Q: What are the two sequences?

A: The target, a LysR family transcriptional regulator from Lactobacillaceae, is: MNLDQLKVFLTVSELGSFQKAAQANYVSQRAISQQMKRLEDELGVKLFIRGKNRVQLTSAGIFLKSAAKLF

The starting 74-residue minibinder is: SDEEKKYEKFFKQFVKDVKKTLKELKDKGDSEKAKALKKAAKKFAEKFEKNNPGKLSEETVLKFMINALKFMAQ

In silico complex, binder last:
């Protein structure tokens, strides 16, 4: 896990949208989604609740969001 | 959210504890500092799970805290 991954995660979490985070980072929505899935695989835990139209965080996602704000 | 604010409070206390530990160990080697910080992260993870049952496993919290320590060492 590195600082760039945390910044992208925080952007997705605060904007509530993979599409908006993709626009802010000048990449495709697919690239953001793949980057977030890679982060989840590295941590061994789901950060986002899947199958929803809106971005929703798991408890692990909320914890990571809280920690990321302090960096 | 209320959950986010609760977790932030725990993390802020951990940051304070780590800074104090590093100050107390300023004349020690890197291996001794790393060992002390890992022990602090483990204690924090145990305390977090006890106070927030069913939210995050102790293992998951420990992984997050070890990664957070890398950023605090800068």
């Amino acid at each position: 896990m590195n600082l760039d991954q945390l910044k992208v995660f925080l952007t997705v979490s605060e904007l509530g949208s993979f599409q908006k985070a993709a626009q802010a980072n000048y990449v495709s929505q697919r690239a953001i989604s793949q980057q977030m899935k890679r982060l989840e695989d590295e941590l061994g835990v789901k950060l986002f609740i899947r199958g929803k139209n809106r971005v929703q965080l798991t408890s692990a996602g909320i914890f990571l969001k809280s920690a990321a704000k302090l960096f | 959210s209320d959950e986010e604010k609760k977790y932030e409070k725990f993390f802020k206390q951990f940051v304070k504890d780590v800074k104090k530990t590093l100050k107390e160990l300023k004349d020690k080697g890197d291996s001794e500092k790393a060992k002390a910080l890992k022990k602090a992260a483990k204690k924090f993870a145990e305390k977090f799970e006890k106070n927030n049952p069913g939210k995050l496993s102790e293992e998951t919290v420990l992984k997050f805290m070890i990664n957070a320590l890398k950023f605090m060492a800068q």

Q: Where do they meet?

A: The site is largely hydrophobic, spanning target residues M1 to L6, L43 and V45, and the stretch from S59 to F71. All structures and binding outcomes here are predictions from modeled complexes, not measurements.

Q: What does S57P/A68M/F71L do to the binder?

A: Predicted affinity increases, making this the current lead. In helix 3, A68 touched only target F71, while the longer M68 also reaches L6 and A67, plausibly filling hydrophobic space. L71 keeps target N2, L3 and F71 but loses M1 and L6. Loop position 57 makes no steady contact either way. No single edit can be credited.

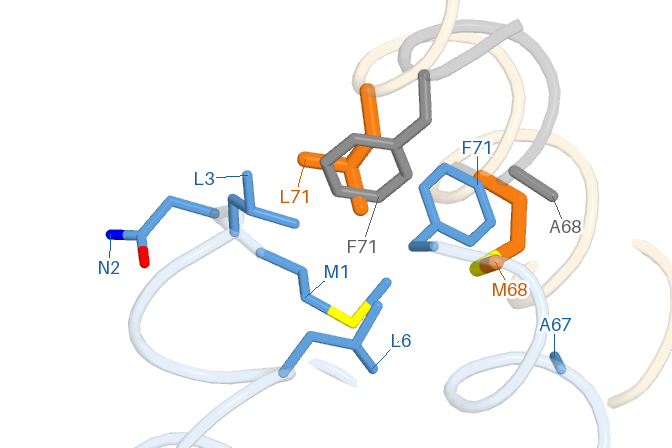
F71L and A68M near target L3, L6, A67 and F71, with old side chains gray, new ones orange and target residues blue. Dashes in these pictures mark polar contacts in a single prediction; the text counts only contacts that most of the models share.

Q: And K47I/T60V/L71I?

A: This variant increases predicted affinity and becomes the lead. Position 47, in helix 2, has no steady contact before or after. In helix 3, V60 loses threonine's contact with target V45, and I71 keeps leucine's partners. The contacts don't explain the gain.

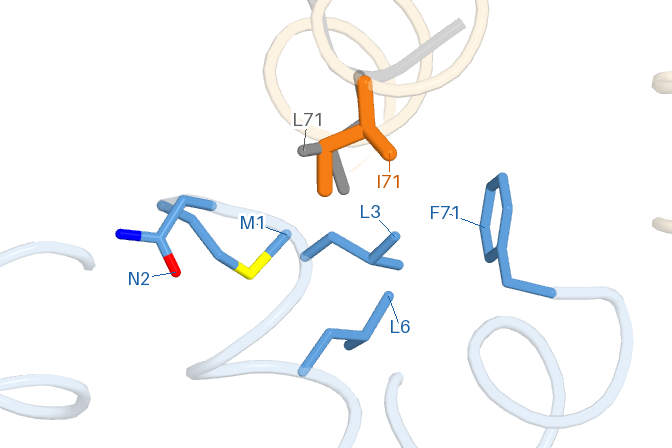
L71I beside target N2, L3 and F71.

Q: What about F11V, in helix 1?

A: Predicted affinity decreases sharply, and no reliable pose emerges. F11 lies against target F63, S66, A67 and L70, a patch valine is probably too short to span.

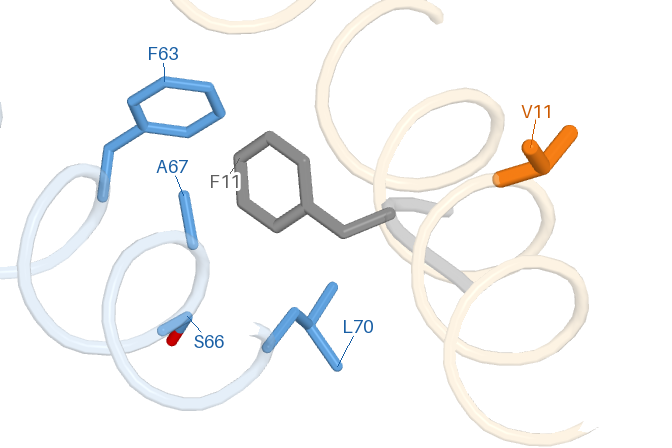
F11V with target F63, S66, A67 and L70.

Q: How does F48Y, in helix 2, fare?

A: There is a large decrease in predicted affinity, with the binder's placement uncertain. F48 rests on target F63, and tyrosine's added hydroxyl may be hard to accommodate in such nonpolar surroundings.

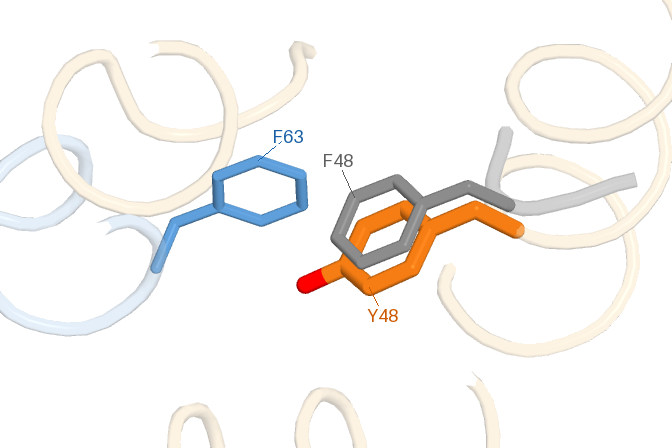
F48Y near target F63, overlaid on the lead's pose.

Q: And F11L/M65L/I71F?

A: Predicted affinity decreases greatly, without a trustworthy pose. In the lead, binder F11 and M65 both touch target F63, and I71 meets N2, L3 and F71. The replacements are all hydrophobic, so shape may be at fault, though which edit matters is unclear.

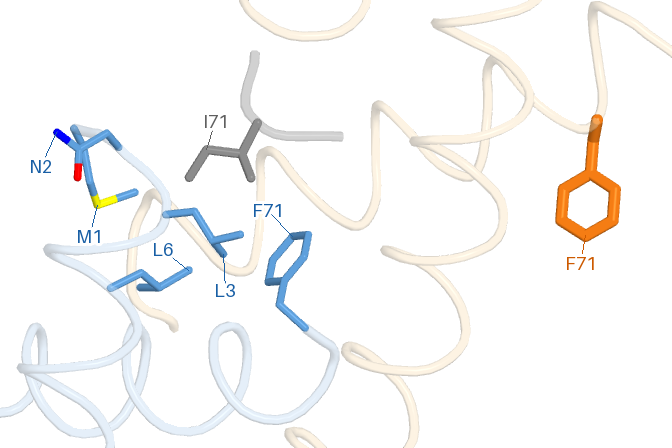
I71F near target N2, L3 and F71, overlaid on the lead's pose.

Q: What happens with E4A/F64M?

A: The pair decreases predicted affinity steeply and leaves the pose unresolved. Alanine cannot form the salt bridges that E4, in helix 1, makes with target K65 and K69. F64, in helix 3, sits among target L43, V45, L47, A60, F63 and L64, where flexible methionine may fit differently. Either edit could be responsible.

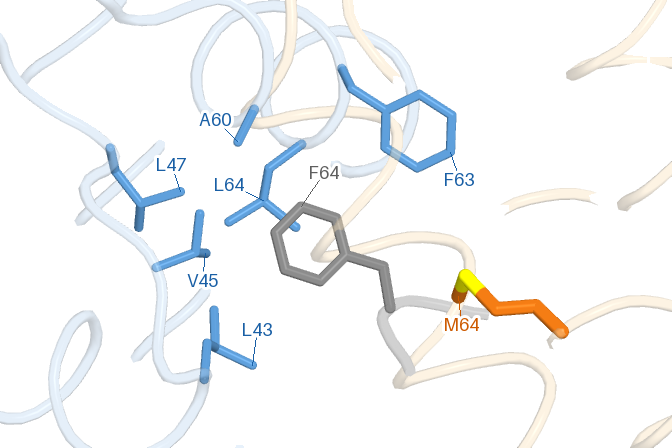
F64M among target L43, V45 and F63, overlaid on the lead's pose.

Q: And E4R/F48M?

A: Predicted affinity decreases heavily, and the complex is uncertain. Arginine would bring positive charge toward target K65 and K69, while methionine removes a ring from against target F63. Their effects cannot be separated.

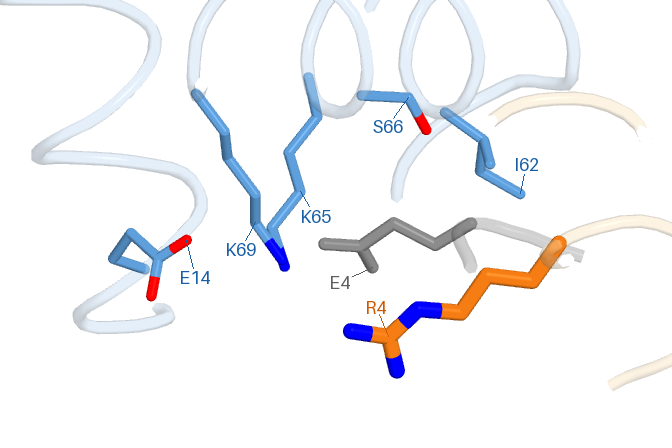
E4R near target K65 and K69, overlaid on the lead's pose.

Q: What about F64L/M68W/I71Y, all in helix 3?

A: The result is a large decrease in predicted affinity, with no dependable pose. Leucine shrinks the side chain facing target L43 and F63. Bulky rings replace M68 and I71 and might crowd target L3, L6 and F71, but no edit is isolated.

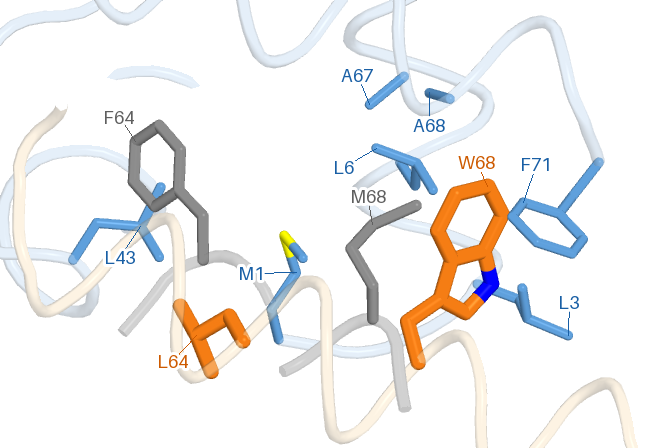
M68W and F64L with target L6, L43, A67 and F71.

Q: How does F44V, in helix 2, compare?

A: Predicted affinity decreases markedly, and the pose is in doubt. F44 touches target F63. Valine is shorter and less suited to helices, so it may weaken this packing or the binder's own fold.

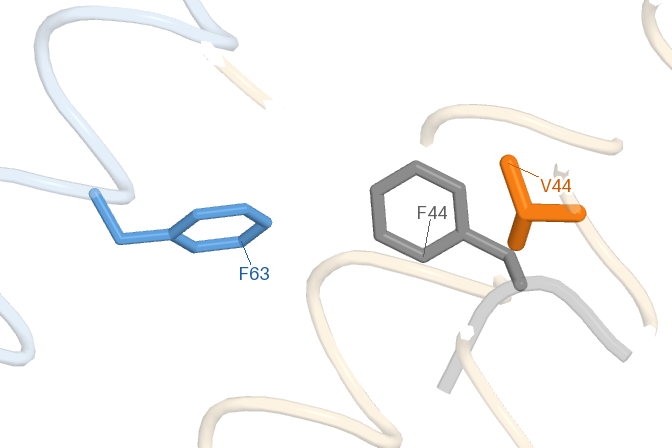
F44V beside target F63.

Q: And F11V/F48Y/I71L?

A: This combination greatly decreases predicted affinity and yields no credible pose. F11V and F48Y, both at positions facing target F63, were each damaging alone and probably account for it. An earlier lead accommodated L71.

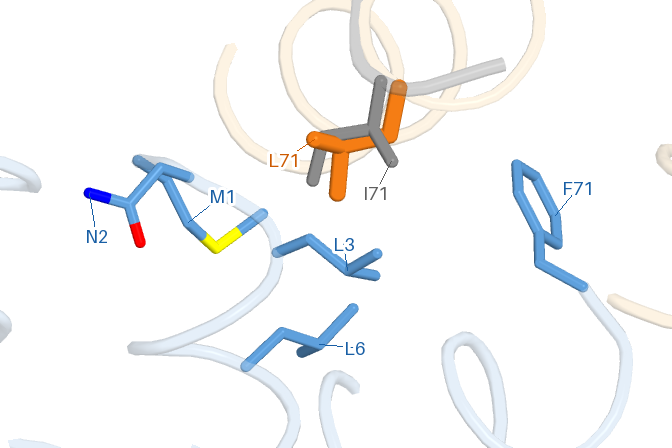
I71L with target N2, L3 and F71.

Q: What does E8Y/K63H do?

A: Predicted affinity decreases substantially. In helix 1, Y8 touches target L70 but gives up glutamate's contact with S66 and salt bridge to K69. In helix 3, H63 still meets target L43 but lacks lysine's hydrogen bond to its backbone. Either polar loss could contribute.

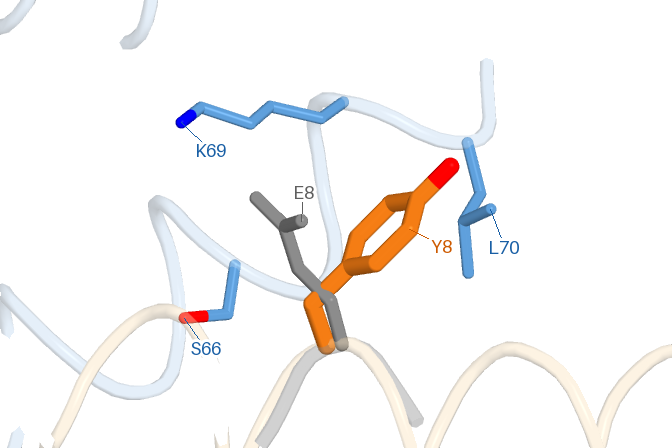
E8Y near target S66, K69 and L70.

Q: And L56I, in the loop before helix 3?

A: Predicted affinity increases, and this variant takes over as lead. Isoleucine keeps leucine's partners, target S59, A60 and F63, so its branching may simply fit better. Elsewhere, binder E3 gains a hydrogen bond to target S59, while binder K63 loses its bond to the L43 backbone.

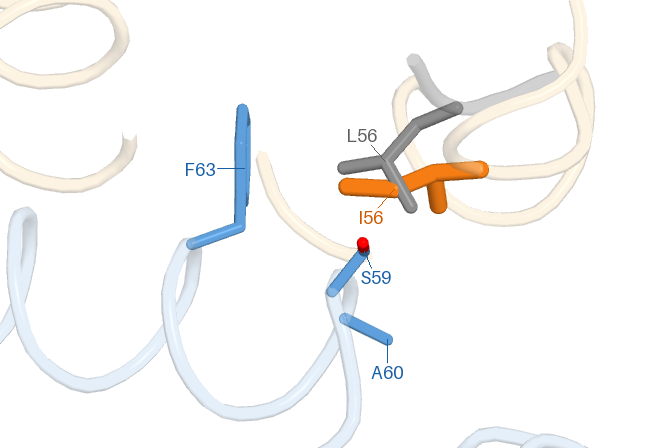
L56I against target S59, A60 and F63.

Q: What about E4D/Y7W/F64R?

A: A steep decrease in predicted affinity comes with an unreliable pose. Aspartate shortens the reach toward target K69, and tryptophan adds bulk against I62 and F63. Arginine would place charge among hydrophobic L43, V45 and F63, a plausible but unisolated cause.

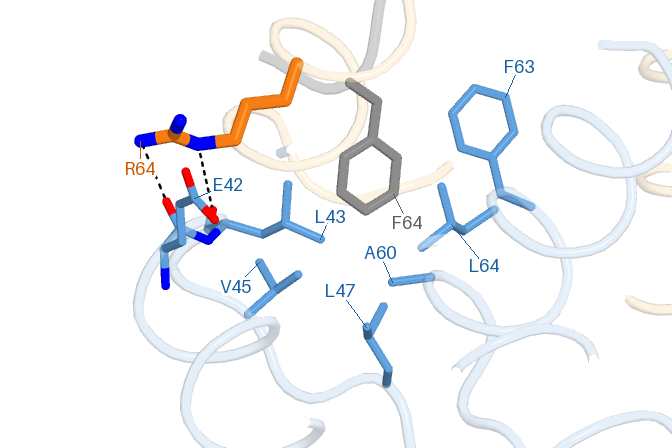
F64R among target L43, V45, A60 and F63.

Q: And F11L/F64I?

A: Predicted affinity increases greatly, giving a new lead. L11 retains target F63, S66, A67 and L70, apparently reaching where valine could not. I64 keeps L43 and F63 but releases V45 and A60. Binder E3, E4 and E8 gain packing on target S59, I62 and L70, respectively, while E4 loses its backbone hydrogen bond to S66 and I71 leaves target F71.

Smaller side chains may let the helices settle better, though neither edit is tested alone. F11L also appeared with M65L/I71F, so its effect seems to depend on the accompanying edits.

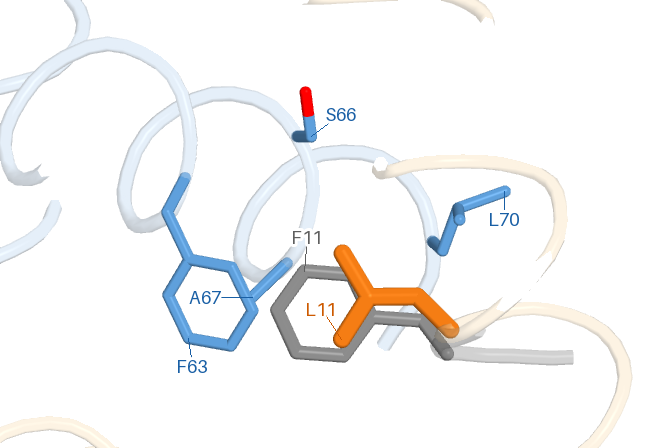
F11L with target F63, S66, A67 and L70.

Q: How does E3Y/I56K/L69V fare?

A: Predicted affinity decreases sharply, with no convincing pose. In helix 1, tyrosine could disrupt E3's hydrogen bond to target S59, while K56 would bring charge against A60 and F63. L69, in helix 3, only grazes target F71. Blame cannot be assigned.

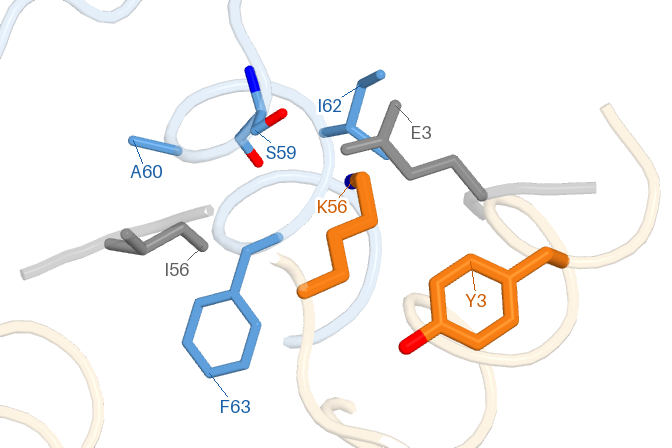
I56K and E3Y near target S59, A60, I62 and F63, overlaid on the lead's pose.

Q: And E3N/F44M?

A: Predicted affinity is essentially unchanged, so the lead stays. N3 loses target S59 and only brushes I62, and M44 has no steady contact. Binder E8, F14 and V15 lose packing too. Possibly in compensation, binder F10 reaches target F63, and E4 regains its K65 salt bridge and S66 hydrogen bond.

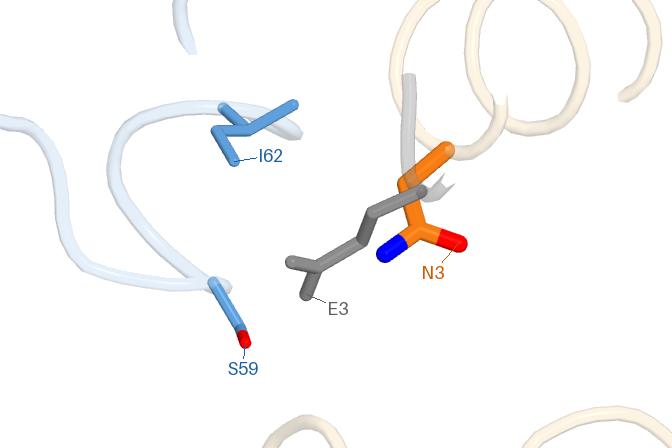
E3N beside target S59 and I62.

Q: Which design is best overall?

A: The F11L/F64I variant, which carries F11L/K47I/L56I/S57P/T60V/F64I/A68M/F71I relative to the start. Its predicted affinity is far higher and its modeled interface is confident: SDEEKKYEKFLKQFVKDVKKTLKELKDKGDSEKAKALKKAAKKFAEIFEKNNPGKIPEEVVLKIMINMLKIMAQ

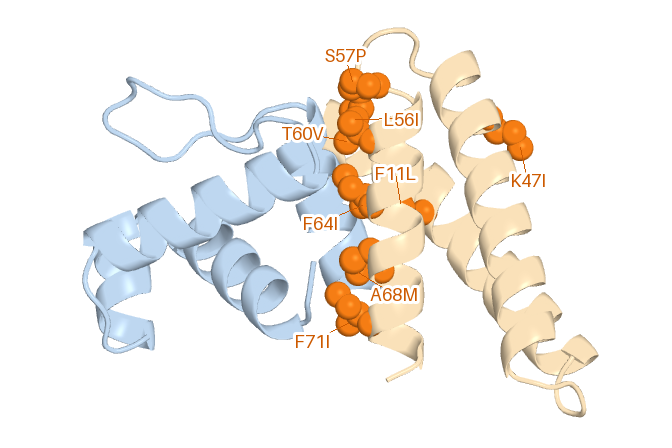
The final complex, with the target pale blue, the binder pale orange and side chains differing from the start as orange spheres.

Q: What does this target want from a binder?

A: The predictions favor hydrophobic packing around target F63, supplied by binder Y7, L11, F44, F48, I56, V61, I64 and M65. They favor phenylalanine at 48, isoleucine at 56, and leucine at 11 paired with isoleucine at 64. Methionine at 68 and isoleucine at 71 cover the target's N-terminal residues, though both arrived alongside other edits. At the edge, an acidic E4 complements target K69, while E3's hydrogen bond appears dispensable.

The predictions argue against valine at 11 or 44 and tyrosine at 48. Less certainly, since these come from combined edits, they disfavor positive charge at 4, 56 or 64, bulky rings at 68 or 71, and replacing E8 and K63 together.